# Fitting an antibody to a mixed surface on dihydrodipicolinate reductase

A surface that mixes leucines and aromatic rings with arginines poses a chemical problem: a binder must cover the nonpolar groups while leaving the polar ones with partners or water. An antibody Fv faced such a site on dihydrodipicolinate reductase from Paracoccaceae. All structures described here, and all gains and losses, were computed rather than measured.

Target: MITAIFLSLMATSAAAQETLIKRSDFLSAVATNILEIRLLSLQLKVLDSGEITGKAFGRGVTGSWEWTDGFFCRSMTWGDRELEYNCQQVKKDGASLIFTSDKGTGRSATFYLRPETQ

Starting Fv: VH: QVQLVQSGAEVKKPGSSVKVSCKASGYTFTTFLISWVRQAPGQGLEYLGIINPERGYTNYNEKFKGRVTITADKSTSTAYMELSSLRSEDTAVYYCARIVFFPFTRGALLDVWGQGTMVTVSS VL: DVVMTQSPLSLPVTLGQPASISCRSSQSLLFSNSFDALYWFQQRPGQSPRRLIYEASNRDSGVPDRFSGSGSGTDFTLKISRVEAEDVGVYYCMQSQEFPLTFGQGTKLEIK

The two are predicted to dock like this:
């Protein structure tokens, strides 16, 4: 019992990141949270409906997403700027999600998971 | 009119610290980022760090990690840059600049610059 | 860090003649197949830097149309179609694709 608890804490401490493969695990991470990049005043909400909403610097963000073969695949518009469809690997790291473009081979963005309850 | 006004020139000894101020006017201070950039005599521009004044989030150039601290005071619309453990190679003009940032494009525009603050480090 | 390399570092130009400044990045600055995170600044003698070009090719407000930016990915160019006396100064490219923000070494434009 003590050894199992100690190994669990050590494993969590040594392997902070978990790749999310199931849509349900991704939704569990985002369902009650705002995805935030605080340095950039960027907030996104990823909805079970397949909708993305949010804002950055006073301009709206809208988009859509789907979960395909273990990837978060999305398109977004910020103000009048369009971001093309891209499938992203998602890793959970404590209170953060790390999105890596091009199915994990591209560039990464880290979003903090901020609870919606104020 | 948008304006960034910096504190006056400073002469410092090696090993000491300097804190430069940057007072913003003509816009809503918390809706833009403030960056700090320096220029050694006869040299190019070097990024030190950036702050989001809304809640004080920062990003620092790792070259200066542990020596640079950037803060903001919302009540006075003023950003500050403090550089510690000064060396002679820190002699430079220090600029603040407002960033118009376009998320998702990684665009950061340094659209309004302060007048610069000369910091001289000499023994 | 993304390395920005400018050439030439010194650019003497006859008044009324064109000038061309090259900037190369160690990584692609093209983001989402839409925008290059590349910016050009002018620093006149004794002044703070001034933004000229944003996102590789867009002139900032109040910048004369003799200035133009071009290029994409890793190779970028600033051109002045006819150099005027007021164009004397140092020109810098900067990338914002990744932190830290990094600048080219600067190109000193002088009238010969």
């Amino acid at each position: 019992m003590i050894t199992a608890i100690f190994l669990s804490l050590m494993a969590t401490s040594a392997a902070a990141q978990e790749t999310l493969i199931k849509r349900s695990d991704f939704l569990s991470a985002v369902a009650t949270n705002i995805l935030e990049i605080r340095l950039l005043s960027l907030q996104l909400k990823v909805l079970d409906s397949g909708e993305i909403t949010g804002k950055a610097f006073g301009r709206g963000v809208t988009g859509s997403w789907e979960w395909t073969d273990g990837f978060f695949c999305r398109s977004m518009t910020w103000g009048d700027r369009e971001l093309e469809y891209n499938c992203q690997q998602v890793k959970k790291d404590g209170a953060s999600l790390i999105f890596t473009s091009d199915k994990g081979t591209g560039r990464s963005a880290t979003f903090y998971l901020r609870p919606e309850t104020q | 009119q948008v304006q960034l006004v910096q504190s006056g020139a400073e002469v410092k000894k090696p090993g000491s610290s300097v804190k430069v101020s940057c007072k913003a006017s003509g816009y809503t201070f918390t809706t833009f980022l403030i960056s700090w950039v320096r220029q050694a005599p006869g040299q190019g521009l070097e990024y030190l760090g950036i702050i989001n004044p809304e809640r004080g989030y920062t990003n620092y150039n790792e070259k200066f990690k542990g020596r640079v601290t950037i803060t903001a005071d919302k009540s006075t619309s003023t950003a500050y840059m403090e550089l510690s453990s000064l060396r002679s190679e820190d002699t430079a003009v220090y600029y603040c600049a407002r960033i118009v940032f376009f998320p998702f494009t990684r665009g950061a525009l340094l659209d309004v610059w302060g007048q610069g603050t000369m910091v001289t480090v000499s023994s | 860090d993304v390395v920005m390399t400018q050439s030439p570092l010194s650019l003497p130009v006859t008044l009324g003649q064109p000038a061309s400044i090259s900037c190369r990045s160690s990584q692609s600055l093209l983001f989402s197949n839409s925008f290059d995170a590349l910016y050009w600044f002018q620093q006149r003698p004794g002044q703070s830097p001034r933004r000229l070009i944003y996102e590789a090719s867009n002139r900032d407000s109040g910048v004369p149309d003799r200035f133009s930016g071009s290029g994409s990915g890793t190779d970028f160019t600033l051109k002045i179609s006819r150099v005027e006396a007021e164009d004397v100064g140092v020109y810098y490219c900067m990338q914002s694709q990744e932190f830290p923000l990094t600048f080219g070494q600067g190109t000193k434009l002088e009238i010969k």

Numbering is sequential along each chain. Antibody residues are labelled heavy or light, and all others belong to the target.

Initially, CDR-H2 met the loop from Arg38 to Ser41, CDR-H3 lay against nonpolar residues including Leu42 and Trp78, and the light chain engaged Arg81 and Arg107. Each mutant was made from, and compared with, the best design so far.

## The surroundings of Arg81 and Arg107

Heavy Thr58Tyr/Pro103Met/Thr105Pro replaced a proline resting on Trp78 and threonines grazing Leu39 and Arg81. Predicted affinity decreased, and the starting design was retained. No reliable pose emerged to explain the loss.

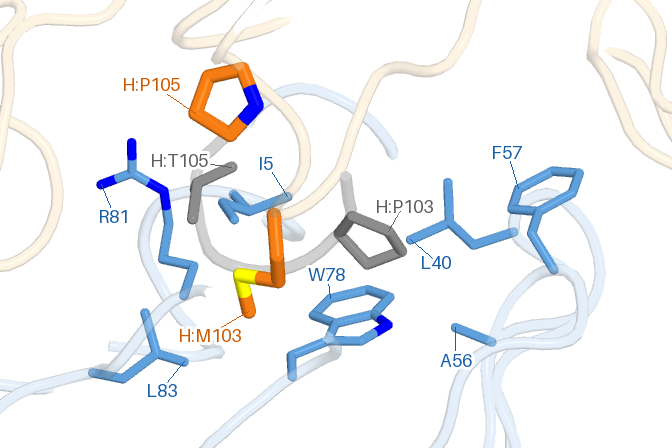
Heavy Pro103Met/Thr105Pro near Trp78 and Arg81, with old side chains gray, new ones orange and target residues blue. These views use one predicted model apiece and draw its polar contacts as dashes; the discussion ignores those that don't recur across predictions.

Light Gln97Val altered a residue lying against Arg107. It came out ahead in the prediction and was kept. Valine preserved the contact, perhaps because its compact shape suited the hydrocarbon stem of arginine.

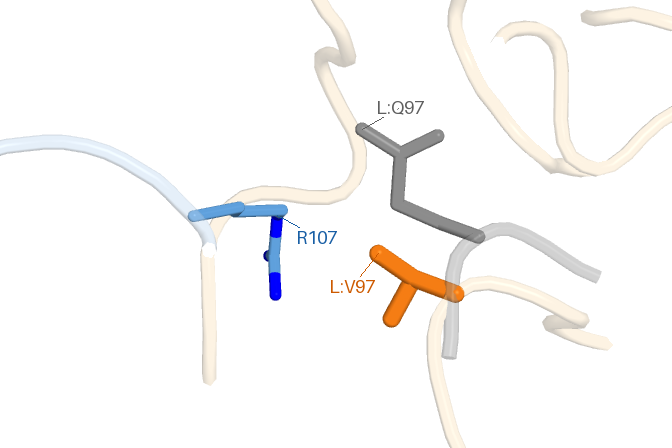
Light Gln97Val beside Arg107.

Heavy Arg106Pro with light Leu30Arg/Phe99Ile changed residues that, respectively, grazed Ser108, grazed Arg107 and rested on Leu39. The predicted gain was large, and all three mutations were carried forward. In a shifted pose, the proline backbone hydrogen-bonded to Arg81, while both new light residues made only marginal contact. Heavy Val100 reached Trp78 and heavy Phe102 reached Leu42 and Ala56, although heavy Phe104 left Met76 and Leu83. Proline may have favored a better-fitting loop shape, but its contribution was not isolated.

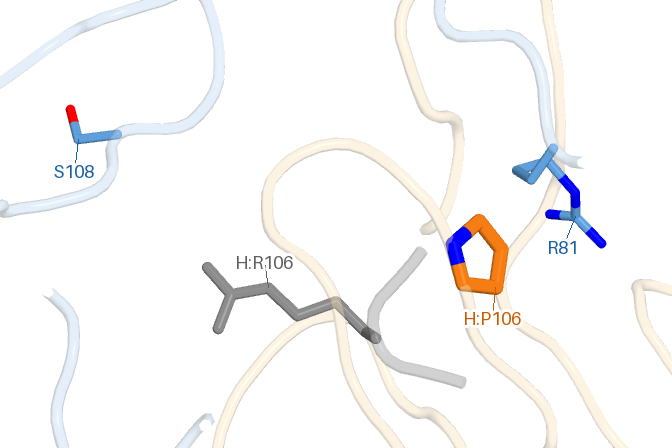
Heavy Arg106Pro with Arg81 and Ser108.

## Phe57 and the patch around Trp78

Heavy Leu33Lys put a charge where leucine had touched Phe57. Predicted affinity fell sharply, with no dependable pose. Burying lysine's charged end beside that ring was probably costly.

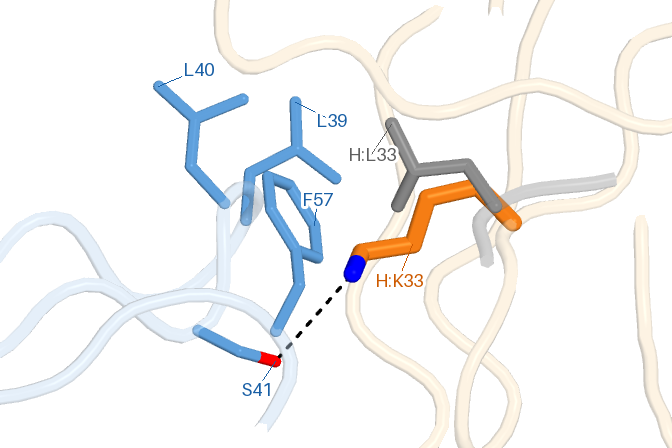
Heavy Leu33Lys near Phe57 and Leu40.

Heavy Asn52Asp/Tyr57Trp/Phe102Tyr spanned two loops. The asparagine had hydrogen-bonded to Ser41 and the Leu39 backbone, and the tyrosine had covered Arg38 and Leu39. The phenylalanine had nestled among Leu42, Ala56, Val61, Met76, Trp78 and Leu83. This mutant came out far behind in the prediction and could not be placed reliably. Losing an amide donor or burying a hydroxyl could have contributed.

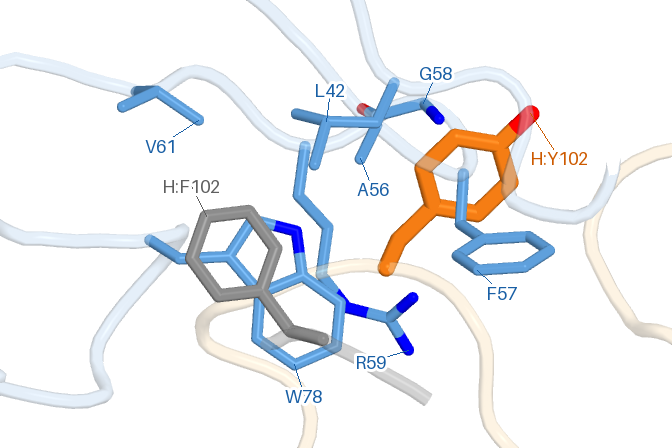
Heavy Phe102Tyr overlaid on the earlier pose, near Leu42, Val61 and Trp78.

Heavy Asn59Phe/Phe102Val replaced the same ring and an asparagine skimming Leu39. A large predicted loss followed. The pose moved, the new phenylalanine still only skimmed Leu39, and valine scarcely reached Trp78. Valine was probably too short, although the two effects were not separated.

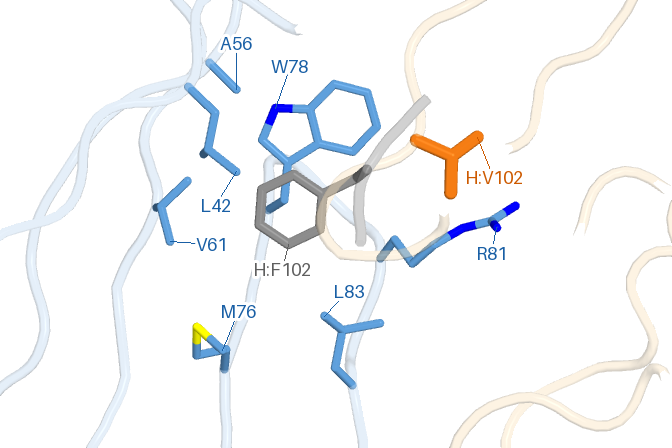
Heavy Phe102Val with Leu42, Met76 and Trp78.

Heavy Phe102Thr changed that ring alone, and predicted affinity decreased. Threonine retained only Trp78. Heavy Phe104 took up Leu42 and Met76, possibly compensating in part.

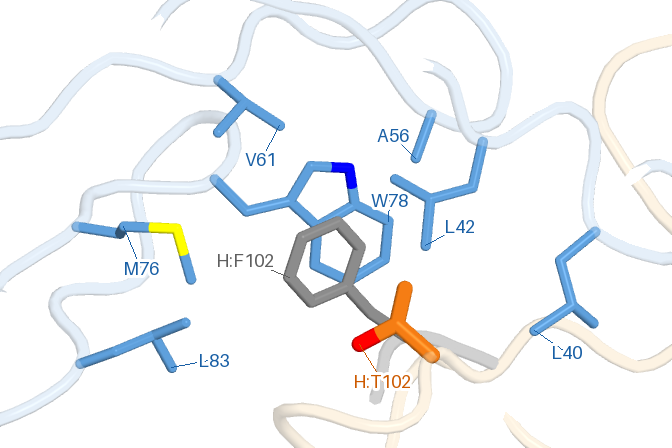
Heavy Phe102Thr with Leu42, Met76 and Trp78.

Heavy Phe102Leu offered the same patch a branched hydrocarbon. Predicted affinity dropped steeply. Leucine touched Trp78 and Arg81 in an altered pose, and heavy Val100 lost Phe57 and Trp78. Since leucine cost more than polar threonine, the ring's shape and reach seemed to matter beyond its hydrophobicity.

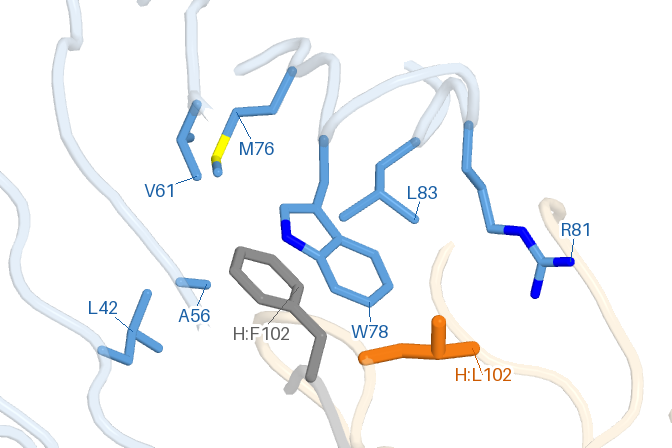
Heavy Phe102Leu near Trp78 and Arg81.

## The Leu39 loop and its neighbors

Heavy Phe101Leu with light Val97Leu changed the partners of Leu40 and Arg107, respectively. The pair came out far behind in the prediction. Both leucines kept those contacts, the heavy one adding Phe57 and the light one Ala4. However, the binder moved, separating heavy Val100 from both its aromatic partners and heavy Phe102 from Val61. Those losses may have outweighed the additions.

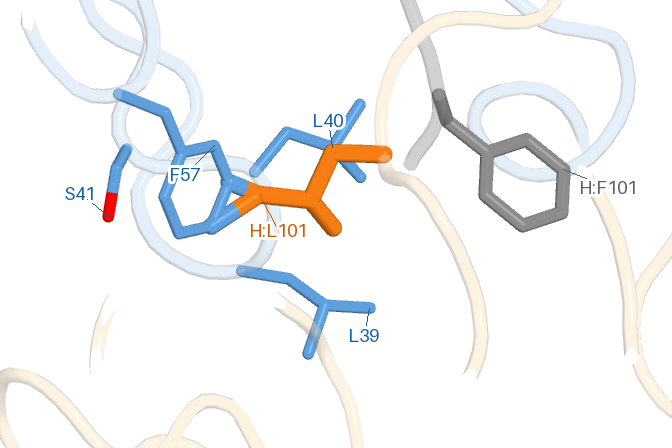
Heavy Phe101Leu near Leu40 and Phe57.

Heavy Tyr57Trp/Val100Tyr with light Ser34Ile enlarged a tyrosine on Arg38 and Leu39, a valine on Phe57 and Trp78, and a serine without a lasting contact. The predicted loss was large. Tryptophan kept only Arg38, the new tyrosine kept both rings, and isoleucine reached Leu83. Heavy Phe104 lost Phe99, Ser101 and Ser108, suggesting that added bulk disturbed packing elsewhere.

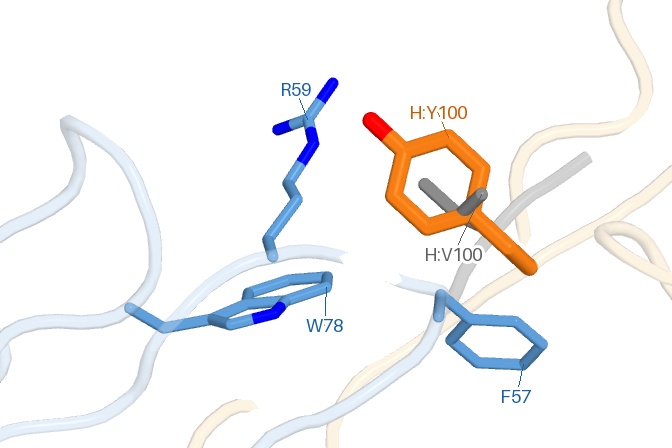
Heavy Val100Tyr with Phe57, Arg59 and Trp78.

Heavy Asn52Ser shortened the side chain hydrogen-bonded to Ser41 and the Leu39 backbone. Predicted affinity decreased greatly. Serine still touched Leu39 but made neither bond, presumably lacking the amide's reach and paired donor and acceptor. New light-chain interactions with Arg107 did not make up the difference.

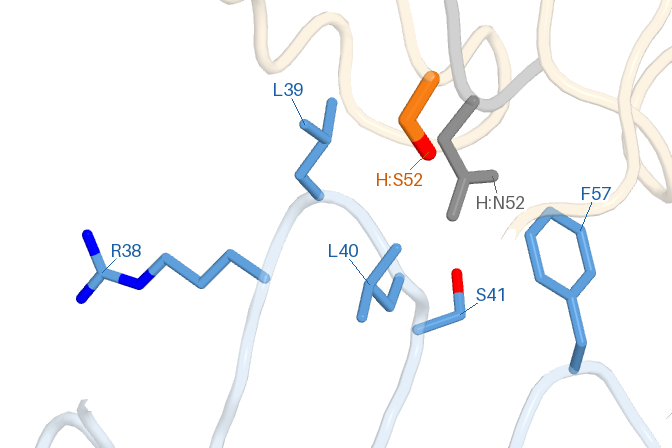
Heavy Asn52Ser beside Leu39 and Ser41.

Heavy Ile99Leu with light Ile99Phe changed a heavy residue without persistent target contact and restored the original ring where the light isoleucine brushed Leu39. The result was a predicted gain, and both were kept. Neither new residue touched the target consistently, so the contacts did not explain it.

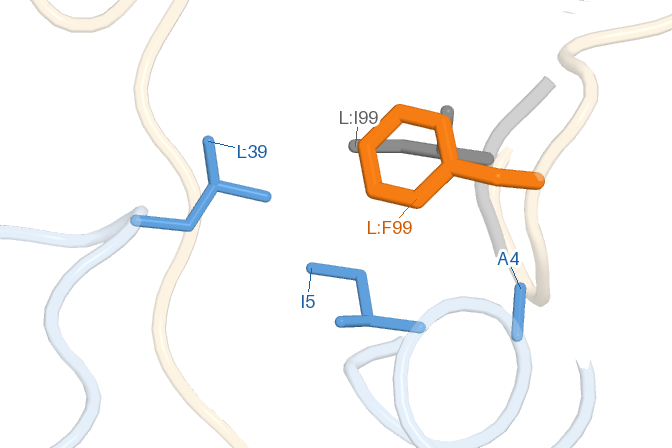
Light Ile99Phe with Ala4, Ile5 and Leu39.

Heavy Leu33Arg with light Ser28Gly/Phe99Arg replaced the leucine on Phe57, a serine whose backbone bonded to Arg107, and the newly restored ring. The mutant fell far behind in the prediction and gave no trustworthy pose. As with lysine, charge beside Phe57 was a plausible cause, though here it was not isolated.

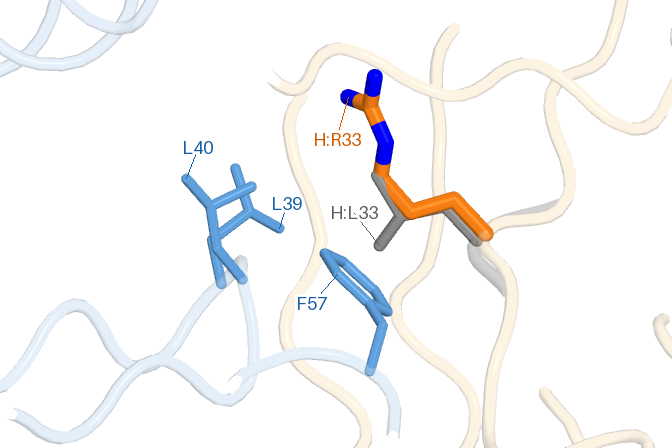
Heavy Leu33Arg overlaid on the earlier pose, near Leu39, Leu40 and Phe57.

Heavy Thr58Leu altered a glancing contact with Leu39. Predicted affinity decreased. Leucine remained peripheral, while light Ser34 replaced light Asn33 as a partner of Glu84. These changes offered no clear explanation.

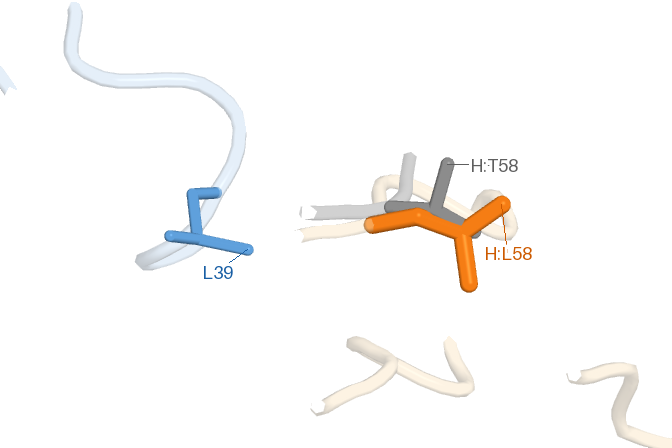
Heavy Thr58Leu near Leu39.

## The strand from Trp78 to Leu83

Heavy Thr31Asp/Thr105Asn was combined with light Val97Leu. Heavy Thr31 had touched Phe57, heavy Thr105 had hydrogen-bonded to Arg81 while lying against it and Leu83, and the valine had met Arg107. A large predicted loss resulted. Leucine kept Arg107, but aspartate scarcely reached Phe57 and asparagine moved to Trp78. The shifted pose also cost heavy Phe102 its contacts with Leu42 and Val61, which probably contributed.

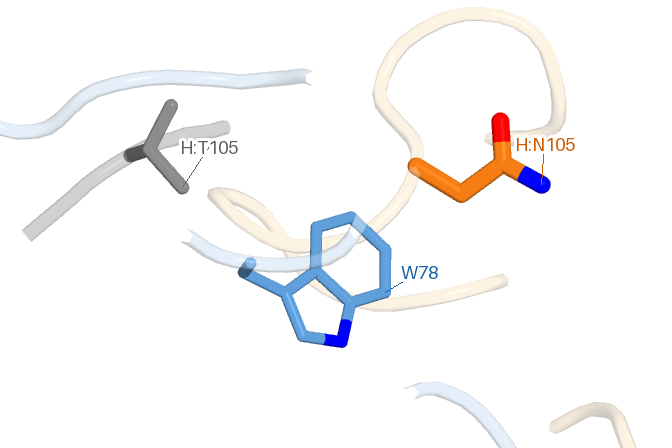
Heavy Thr105Asn near Trp78, with the earlier binder overlaid on the new pose.

Heavy Thr31Asp/Thr105Ile with light Val97Leu changed those same contacts. It came out behind in the prediction, though less severely. Isoleucine lay against Arg81 and Leu83 without the hydrogen bond, and the other new residues retained their partners, while light Ser28 and light Phe31 lost Arg107. Because the two mutants differed only at heavy position 105, isoleucine appeared better tolerated than asparagine, perhaps through its threonine-like branching.

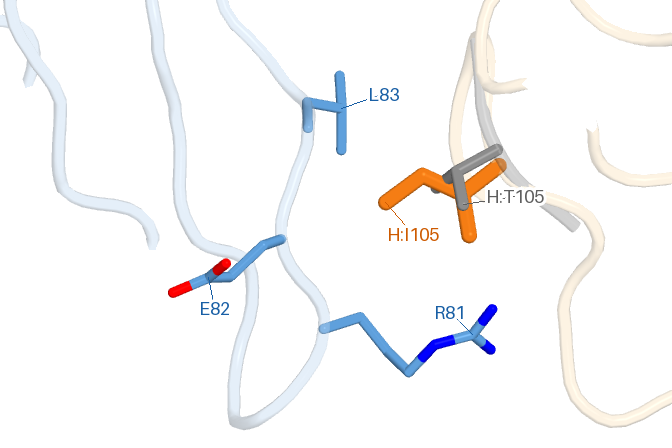
Heavy Thr105Ile beside Arg81 and Leu83.

Heavy Asn52Met/Phe102Ile with light Phe31Trp replaced the amide bonded to Leu39 and Ser41, the ring between Leu42 and Trp78, and a ring on Arg107. Predicted affinity decreased sharply, and no reliable pose was found. Both heavy mutations removed features that single mutants had suggested were important.

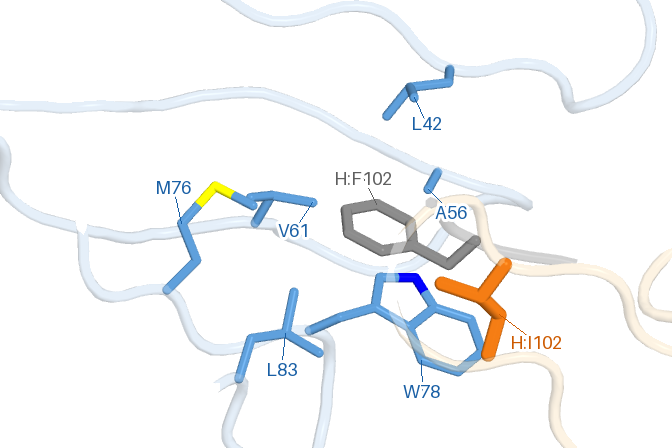
Heavy Phe102Ile with Leu42, Val61 and Trp78.

## The whole interface

The best design overall carried heavy Ile99Leu/Arg106Pro and light Leu30Arg/Gln97Val. It came out far ahead of the start in the prediction, with a confidently modelled interface.

Final Fv: VH: QVQLVQSGAEVKKPGSSVKVSCKASGYTFTTFLISWVRQAPGQGLEYLGIINPERGYTNYNEKFKGRVTITADKSTSTAYMELSSLRSEDTAVYYCARLVFFPFTPGALLDVWGQGTMVTVSS VL: DVVMTQSPLSLPVTLGQPASISCRSSQSLRFSNSFDALYWFQQRPGQSPRRLIYEASNRDSGVPDRFSGSGSGTDFTLKISRVEAEDVGVYYCMQSVEFPLTFGQGTKLEIK

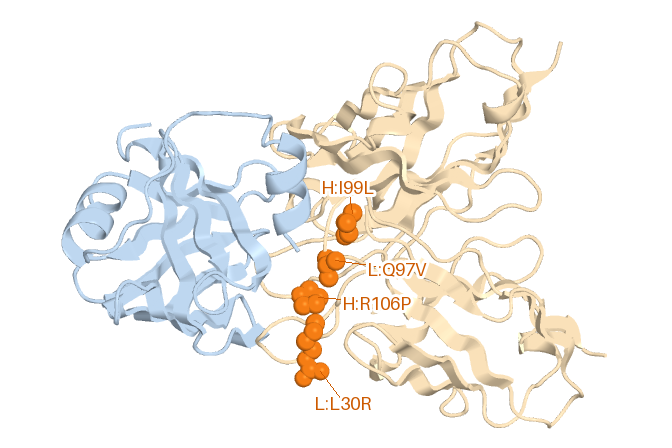
The final complex, with the target pale blue, the binder pale orange and side chains differing from the start as orange spheres.

The predictions favor phenylalanine at heavy 102 to fill the nonpolar patch around Leu42 and Trp78, and asparagine at heavy 52 to bond with Ser41 and the Leu39 backbone. Around these, they favor nonpolar packing by heavy Leu33 and heavy Val100 on Phe57, and by heavy Phe104 near the target's Phe99. Arg81 is well served by hydrogen bonds from heavy Thr105 and the heavy Pro106 backbone, plus a salt bridge from light Glu55, while Arg107 suits a compact valine at light 97.

The predictions argue against positive charge at heavy 33, smaller side chains at heavy 102 and loss of the amide at heavy 52. They also disfavor combinations that add peripheral contacts while disturbing the fit of CDR-H3.